# Mutating a minibinder against acylphosphatase

A leucine sits in a loop of acylphosphatase, its greasy side chain right next to a charged arginine. In the starting design, a 94-residue helical minibinder, hydrophobic side chains gathered around this leucine, while polar ones reached a glycine-rich loop, a helix and nearby strands. All structures and binding outcomes here were predicted by computer, and none came from an assay.

The target, from the Terrabacteria group: MKRRIVALVSGRVQGVGYRAFARKHAVELGLAGYAENLPDGRVEVVAEGPEDALEHFLHFLRQGPRLSRVESVEVQWSDPVGLEGFHVY

The starting binder: GKSPWQKAVEKYSDEYDAVDFLQMLANLLEALKEKGAKDKYVKIFKEEFPDVYEEGMKLFKESPNIEKLLEEIREEVKKRQEEQRKKRRKRKRR

Computed backbone of the complex, before any changes:
Amino acid sequence: MKRRIVALVSGRVQGVGYRAFARKHAVELGLAGYAENLPDGRVEVVAEGPEDALEHFLHFLRQGPRLSRVESVEVQWSDPVGLEGFHVY
Amino acid sequence: GKSPWQKAVEKYSDEYDAVDFLQMLANLLEALKEKGAKDKYVKIFKEEFPDVYEEGMKLFKESPNIEKLLEEIREEVKKRQEEQRKKRRKRKRR
Repeated sequence: MKRRIVALVSGRVQGVGYRAFARKHAVELGLAGYAENLPDGRVEVVAEGPEDALEHFLHFLRQGPRLSRVESVEVQWSDPVGLEGFHVY
Repeated sequence: GKSPWQKAVEKYSDEYDAVDFLQMLANLLEALKEKGAKDKYVKIFKEEFPDVYEEGMKLFKESPNIEKLLEEIREEVKKRQEEQRKKRRKRKRR
């Protein structure tokens, strides 16, 4: 069953390859959505797909790439809106 | 003429999002200034992003004023992030 997450990622997460890391794992898991740098230094990650794939994706988001220091990931679950592809903003 | 960091971002425009490239470059240069080339964080840059590492080391070696260089790069990041936010608003559905 498809679901949607909105994850707000805090920490040292911009300028560390975070959005590319998110896209790589999203593509590998077959997820649609995007990763966006926010003006306050956080990264917003939105993903849609099977709930199990989203749970695996969240594991990667909490880990982050080697250069990152992920301090928190706040997650909201909802129904999908039909996103296609995975984009970096 | 264009500065060395402007040329670097253009050189890698097919491989990196410009904001990511510039933010990585600034973070690397700051780490070099504060901690030096043997620092663990700098070594991770070399391993994960050798293109960024190479350009950052070049800029660090050649720049007479790292503080001014960082200021210039961070200003450009702010400018480009605002441009990206405009594109995201046009493409996002809510």

The binder's helix 3 covered that leucine, Leu67, along with the target's Arg66 and Arg12. Helix 2 met the target's Gln14, Gly15 and Arg19, and helix 5 reached its Glu36, Pro39 and Tyr89. Each step mutated the parent sequence, meaning the best design up to that point.

## Step 1: M24F and I44V

Think of M24F with I44V as a predicted upgrade to binding. In helix 2, the binder's Met24 had touched only the target's Gly15, whereas Phe24 lay across Gly15, Val16 and Gly17. Glycines leave backbone exposed, which may suit a flat ring. In helix 3, Val44 kept isoleucine's contacts with the target's Arg66 and Leu67. Neither mutation was tested alone, and both were carried forward.

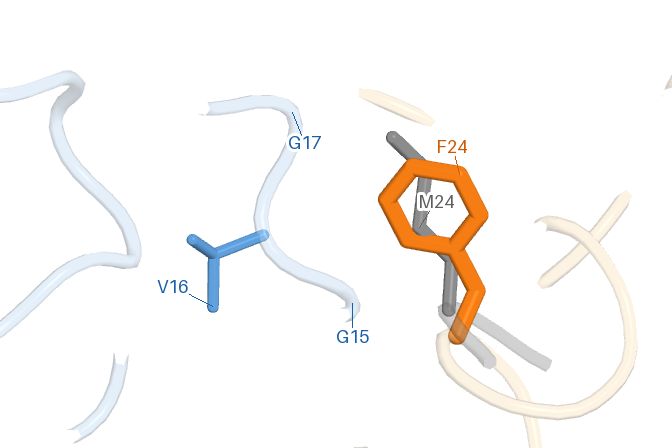
M24F beside the target's Gly15, Val16 and Gly17, with the old side chain in gray, the new one in orange and target residues in blue. In every panel, a dashed line is a polar contact in that particular model; the discussion ignores those that don't recur across predictions.

## Step 2: E47D and R88V

Under E47D and R88V, predicted binding was far worse. The binder's Asp47, in helix 3, preserved the salt bridge to the target's Arg66. In helix 5, Val88 still rested against the target's Glu36 and Tyr89 but could not replace arginine's salt bridge to Glu36. That loss is a plausible cause, although the binder's Lys92 picked up a bridge to Glu36 and the shorter acid at 47 may also have mattered.

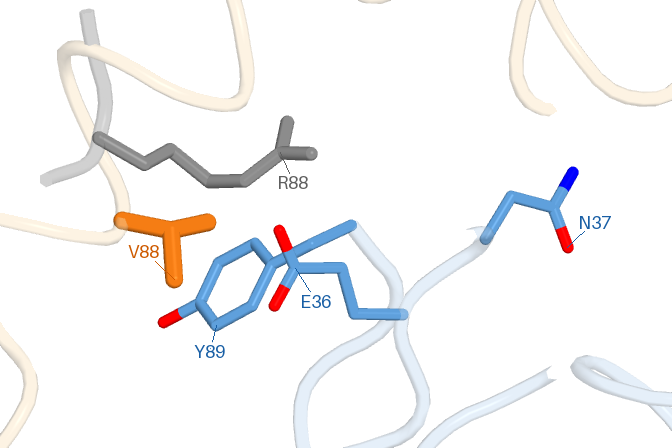
R88V with the target's Glu36, Asn37 and Tyr89.

## Step 3: Q23V

Introduced into the parent sequence, Q23V produced a large loss in computed binding. The binder's Gln23, in helix 2, had hydrogen-bonded to the target's Gln14 and Asn37. The valine variant could not be placed reliably on the target, so its contacts are unknown. A side chain that branches so near the backbone may have crowded the interface or strained the helix.

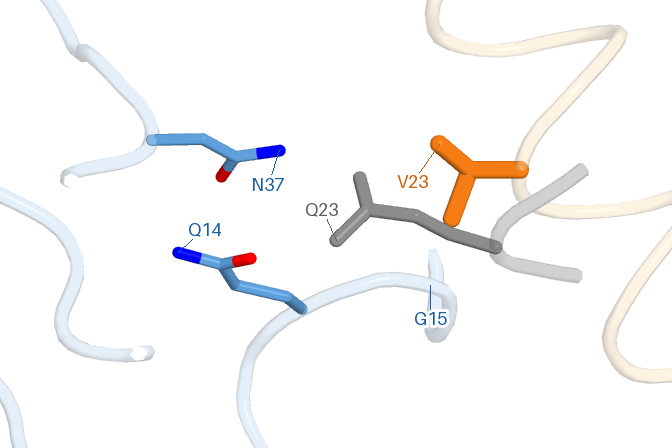
Q23V with the target's Gln14, Gly15 and Asn37.

## Step 4: Y41W

The binder bearing Y41W was predicted to engage the target more tightly than the parent sequence did. Like tyrosine, Trp41 in helix 3 lay against the target's Arg12 and Leu67 and hydrogen-bonded to the Leu67 backbone. It gave up a hydrogen bond to Arg12, but the larger ring probably covered this patch better. The binder's Glu48 also gained contact with Leu67, and its Gln81 with the target's Pro39. Y41W was kept.

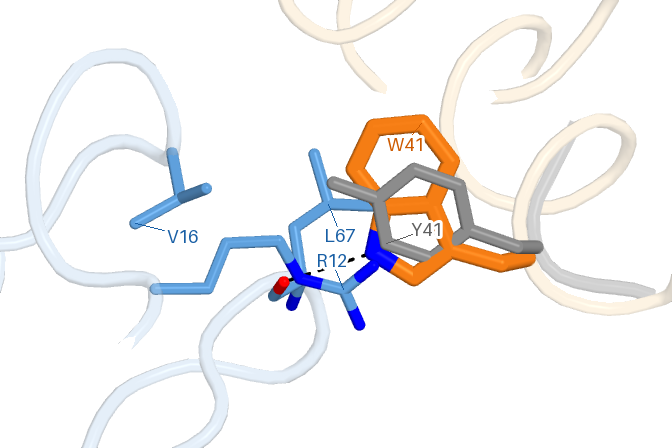
Y41W with the target's Arg12, Val16 and Leu67.

## Step 5: N27T

N27T amounted to a downgrade in modelled binding. From helix 2, the binder's Asn27 had hydrogen-bonded to the backbone of the target's Gln14 and Gly15. Thr27 held the bond to Gln14 but only leaned on Gly15, suggesting that a short hydroxyl cannot span this loop as an amide does. The binder's Gln81 also lost its hold on the target's Gln14 and Pro39.

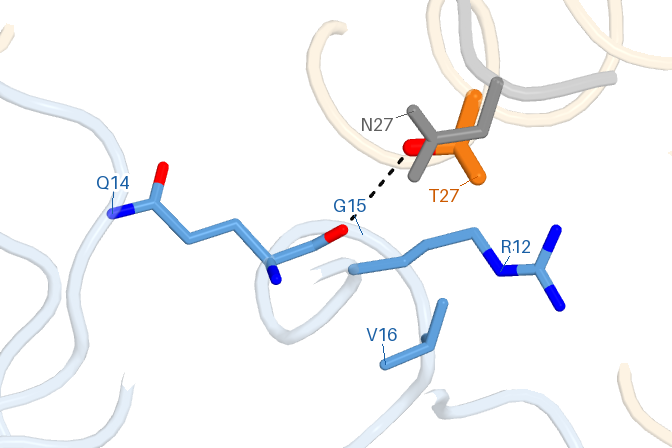
N27T with the target's Arg12, Gln14, Gly15 and Val16.

## Step 6: E47Y

Under E47Y, computed binding was worse. The binder's Glu47 had formed a salt bridge with the target's Arg66, while Tyr47 found no lasting partner. New contacts from the binder's Lys92 to the target's Tyr34, Glu36 and Tyr89 did not make up the difference, so a negative charge seems useful opposite Arg66.

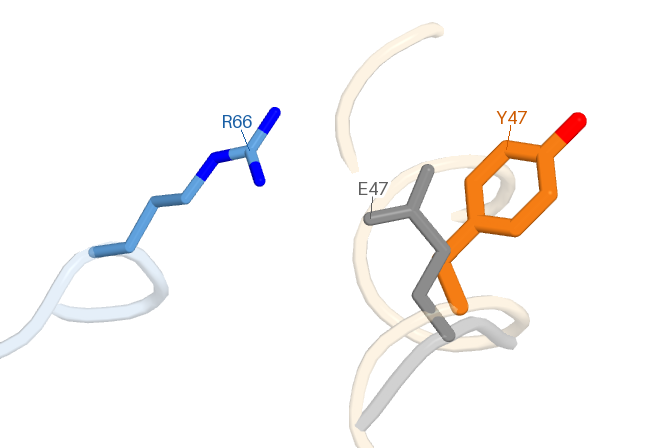
E47Y with the target's Arg66.

## Step 7: V44E

Placed in the parent sequence, V44E produced a predicted loss in binding. The binder's Val44 had nestled against the target's Arg66 and Leu67. Glu44 touched only Arg66 and formed no salt bridge with it. The mutation apparently gave up hydrophobic cover for the leucine without earning a charge pair in return.

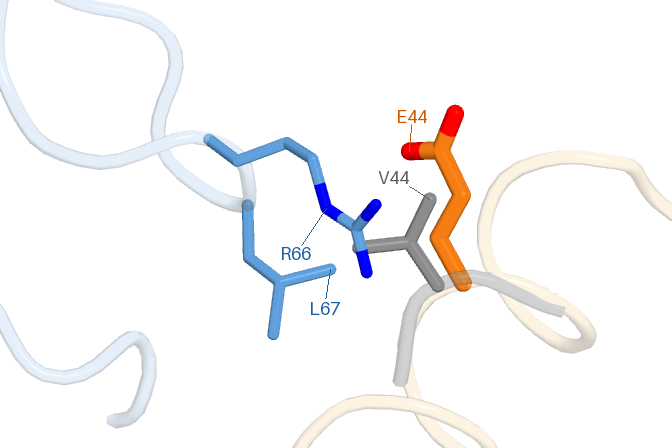
V44E with the target's Arg66 and Leu67.

## Step 8: Q23G

The binder bearing Q23G engaged the target more tightly in the model than the parent sequence did. Gly23 lost glutamine's hydrogen bonds to the target's Gln14 and Asn37 and only grazed Gly15. The binder shifted, and its Gln81 left the target's Gln14 and Pro39 to lie against Asn37 and hydrogen-bond with it.

Since glycine did well without the Gln23 bonds, valine's trouble was more likely its shape. Removing the side chain may have let the binder settle into a better position. Q23G joined the parent sequence.

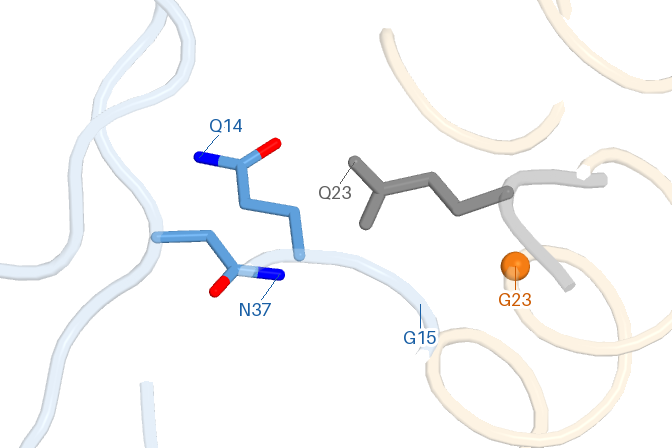
Q23G with the target's Gln14, Gly15 and Asn37.

## Step 9: W41D and Q84E

Think of W41D with Q84E as a downgrade to predicted binding. The binder's Asp41 made a salt bridge with the target's Arg12 and still touched Leu67, but lost tryptophan's hydrogen bond to the Leu67 backbone. In helix 5, Gln84 had hydrogen-bonded to the target's Arg19 and rested on Tyr89, and its glutamate replacement kept neither contact. Either mutation could have outweighed the new charge pair.

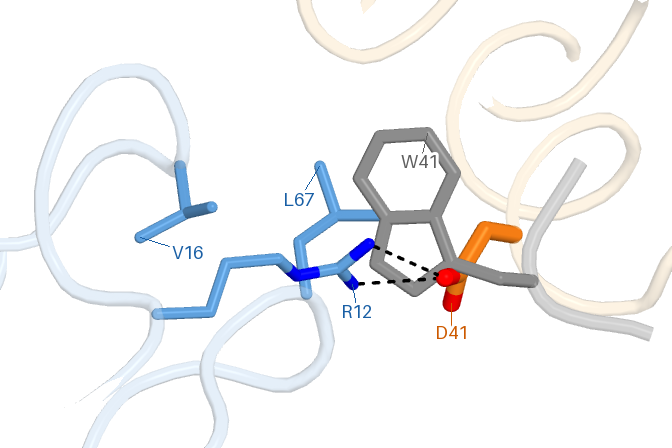
W41D with the target's Arg12, Val16 and Leu67.

## Step 10: W41M

Under W41M, binding was expected to be worse. The binder's Met41 stayed against the target's Arg12 but no longer touched Leu67 or bonded to its backbone. The binder's Phe24 gained contact with Leu67 without restoring the balance. Hydrophobicity alone seems insufficient at 41, where tyrosine and tryptophan each offered a ring and a hydrogen bond donor.

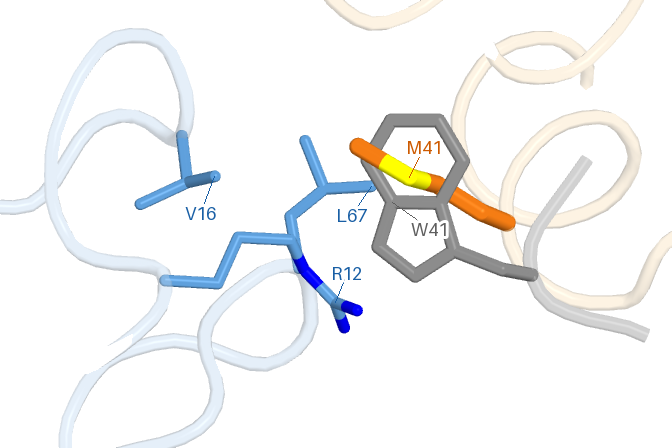
W41M with the target's Arg12, Val16 and Leu67.

## Step 11: F24L and R85E

Introduced together into the parent sequence, F24L and R85E produced a loss in modelled binding. The binder's Leu24 reached the target's Gly15 and Val16 but fell short of Gly17. In helix 5, Arg85 had lain against the target's Glu36 and Pro39, whereas Glu85 put a negative charge near Glu36. Reduced loop coverage and repulsion are both plausible costs, and this step could not separate them.

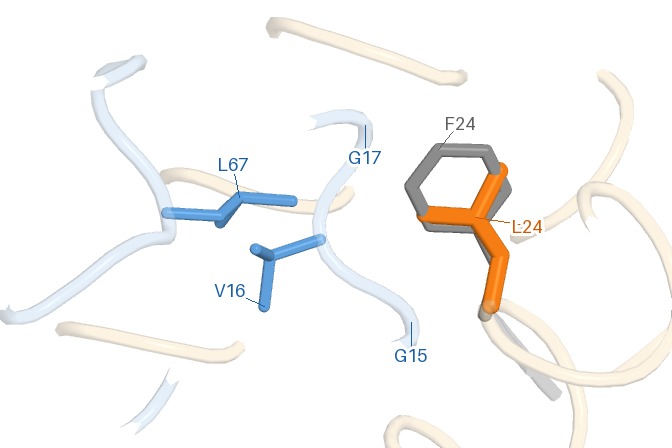
F24L with the target's Gly15, Val16, Gly17 and Leu67.

## Step 12: K33F and F49Y

The binder bearing K33F and F49Y was predicted to hold the target about as tightly as the parent sequence did. Position 33, in helix 2, had no persistent target contact as either residue. In a binder loop, Tyr49 met the target's Leu67 as phenylalanine had, so the added hydroxyl appeared to be tolerated. Neither mutation was kept.

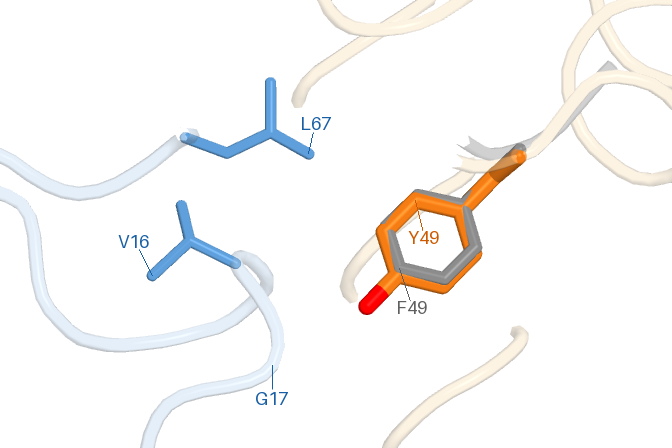
F49Y with the target's Val16, Gly17 and Leu67.

## Step 13: D20N

Think of D20N as a computed downgrade to binding. The binder's Asp20, in helix 2, had formed a salt bridge with the target's Arg19, and Asn20 reduced this to a neutral hydrogen bond. The side chains are nearly the same size, which points to charge as the cause. The binder's Gln84 also let go of the target's Arg19 and Tyr89, and its Gln81 lost the hydrogen bond to Asn37.

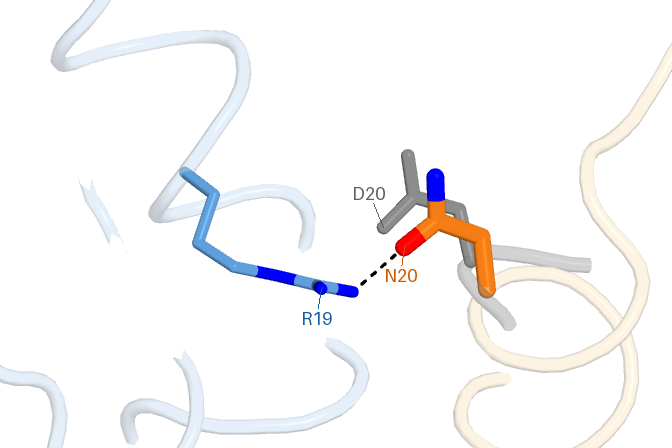
D20N with the target's Arg19.

## Step 14: Q84M and R93Y

Under Q84M and R93Y, predicted binding was essentially unaffected. The binder's Met84 gave up the hydrogen bond to the target's Arg19 but touched the target's Val88 as well as Tyr89, perhaps an even trade of polar for nonpolar contact. Position 93, in the binder's tail, had no stable partner before or after. The parent sequence stayed as it was.

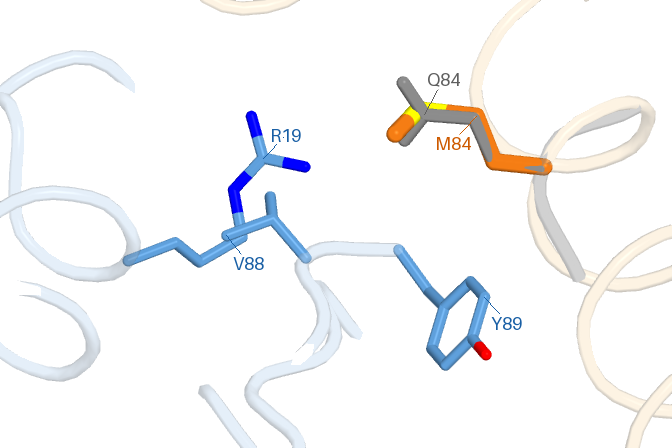
Q84M with the target's Arg19, Val88 and Tyr89.

## Step 15: D20W and R93N

Added to the parent sequence, D20W and R93N produced a large loss in predicted binding. The binder's Trp20 only brushed the target's Arg19, where aspartate had formed a salt bridge, and the binder's Gln81 came away from the target's Asn37. Binder position 93 again had no lasting contact. A bulky, uncharged residue at 20 is therefore the likelier cause, though it was not tested alone.

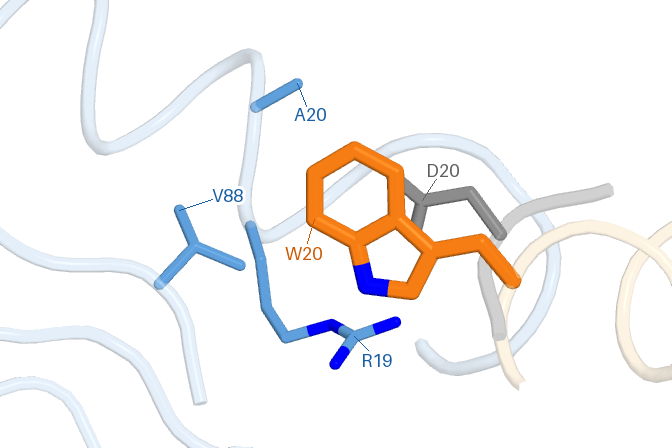
D20W with the target's Arg19, Ala20 and Val88.

## Step 16: R91H

The binder bearing R91H was computed to engage the target about as tightly as the parent sequence did. In helix 5, Arg91 had hydrogen-bonded to the target's His87 and Tyr89, while His91 kept only the Tyr89 bond. A salt bridge gained between the binder's Asp17 and the target's Arg19 may have compensated. R91H was not carried forward.

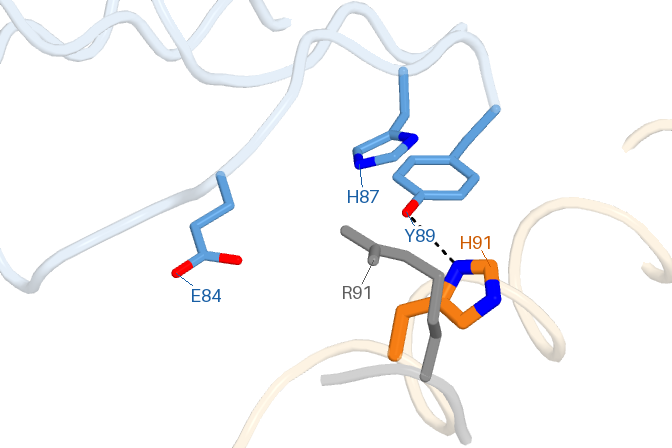
R91H with the target's Glu84, His87 and Tyr89.

## The design with Q23G, M24F, Y41W and I44V

The best design emerged at step 8, and its predicted binding was far better than that of the starting binder. Its interface was modelled with confidence.

Its sequence: GKSPWQKAVEKYSDEYDAVDFLGFLANLLEALKEKGAKDKWVKVFKEEFPDVYEEGMKLFKESPNIEKLLEEIREEVKKRQEEQRKKRRKRKRR

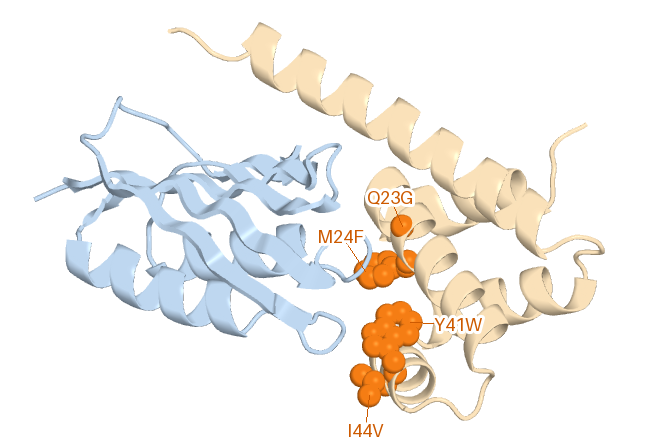
The final complex, with the target in pale blue, the binder in pale orange and the side chains changed from the start as orange spheres.

## What this target wants from a binder

Around the target's Leu67, the predictions favored hydrophobic cover from binder positions 41, 44, 45 and 49. Tryptophan did best at 41, pairing a broad ring with a hydrogen bond to the target's backbone. Methionine at 41 and glutamate at 44 each lost the leucine and fared worse.

Along the target's loop from Gln14 to Gly17, they favored asparagine at binder position 27 over threonine, and glycine at 23 over glutamine and especially valine. Phenylalanine at 24 covered the most of this loop, though it was only ever changed alongside another position.

Elsewhere, they favored complementary charges: the binder's Asp20 facing the target's Arg19, its Glu47 facing Arg66 and, on evidence from paired mutations, its Arg88 facing Glu36. The predictions argue against removing those charges, adding bulk at 20 or placing an acid at 85 near the target's Glu36. Binder positions 33, 49, 84, 91 and 93 each accepted a substitution with little predicted effect, so they appear to offer the most freedom.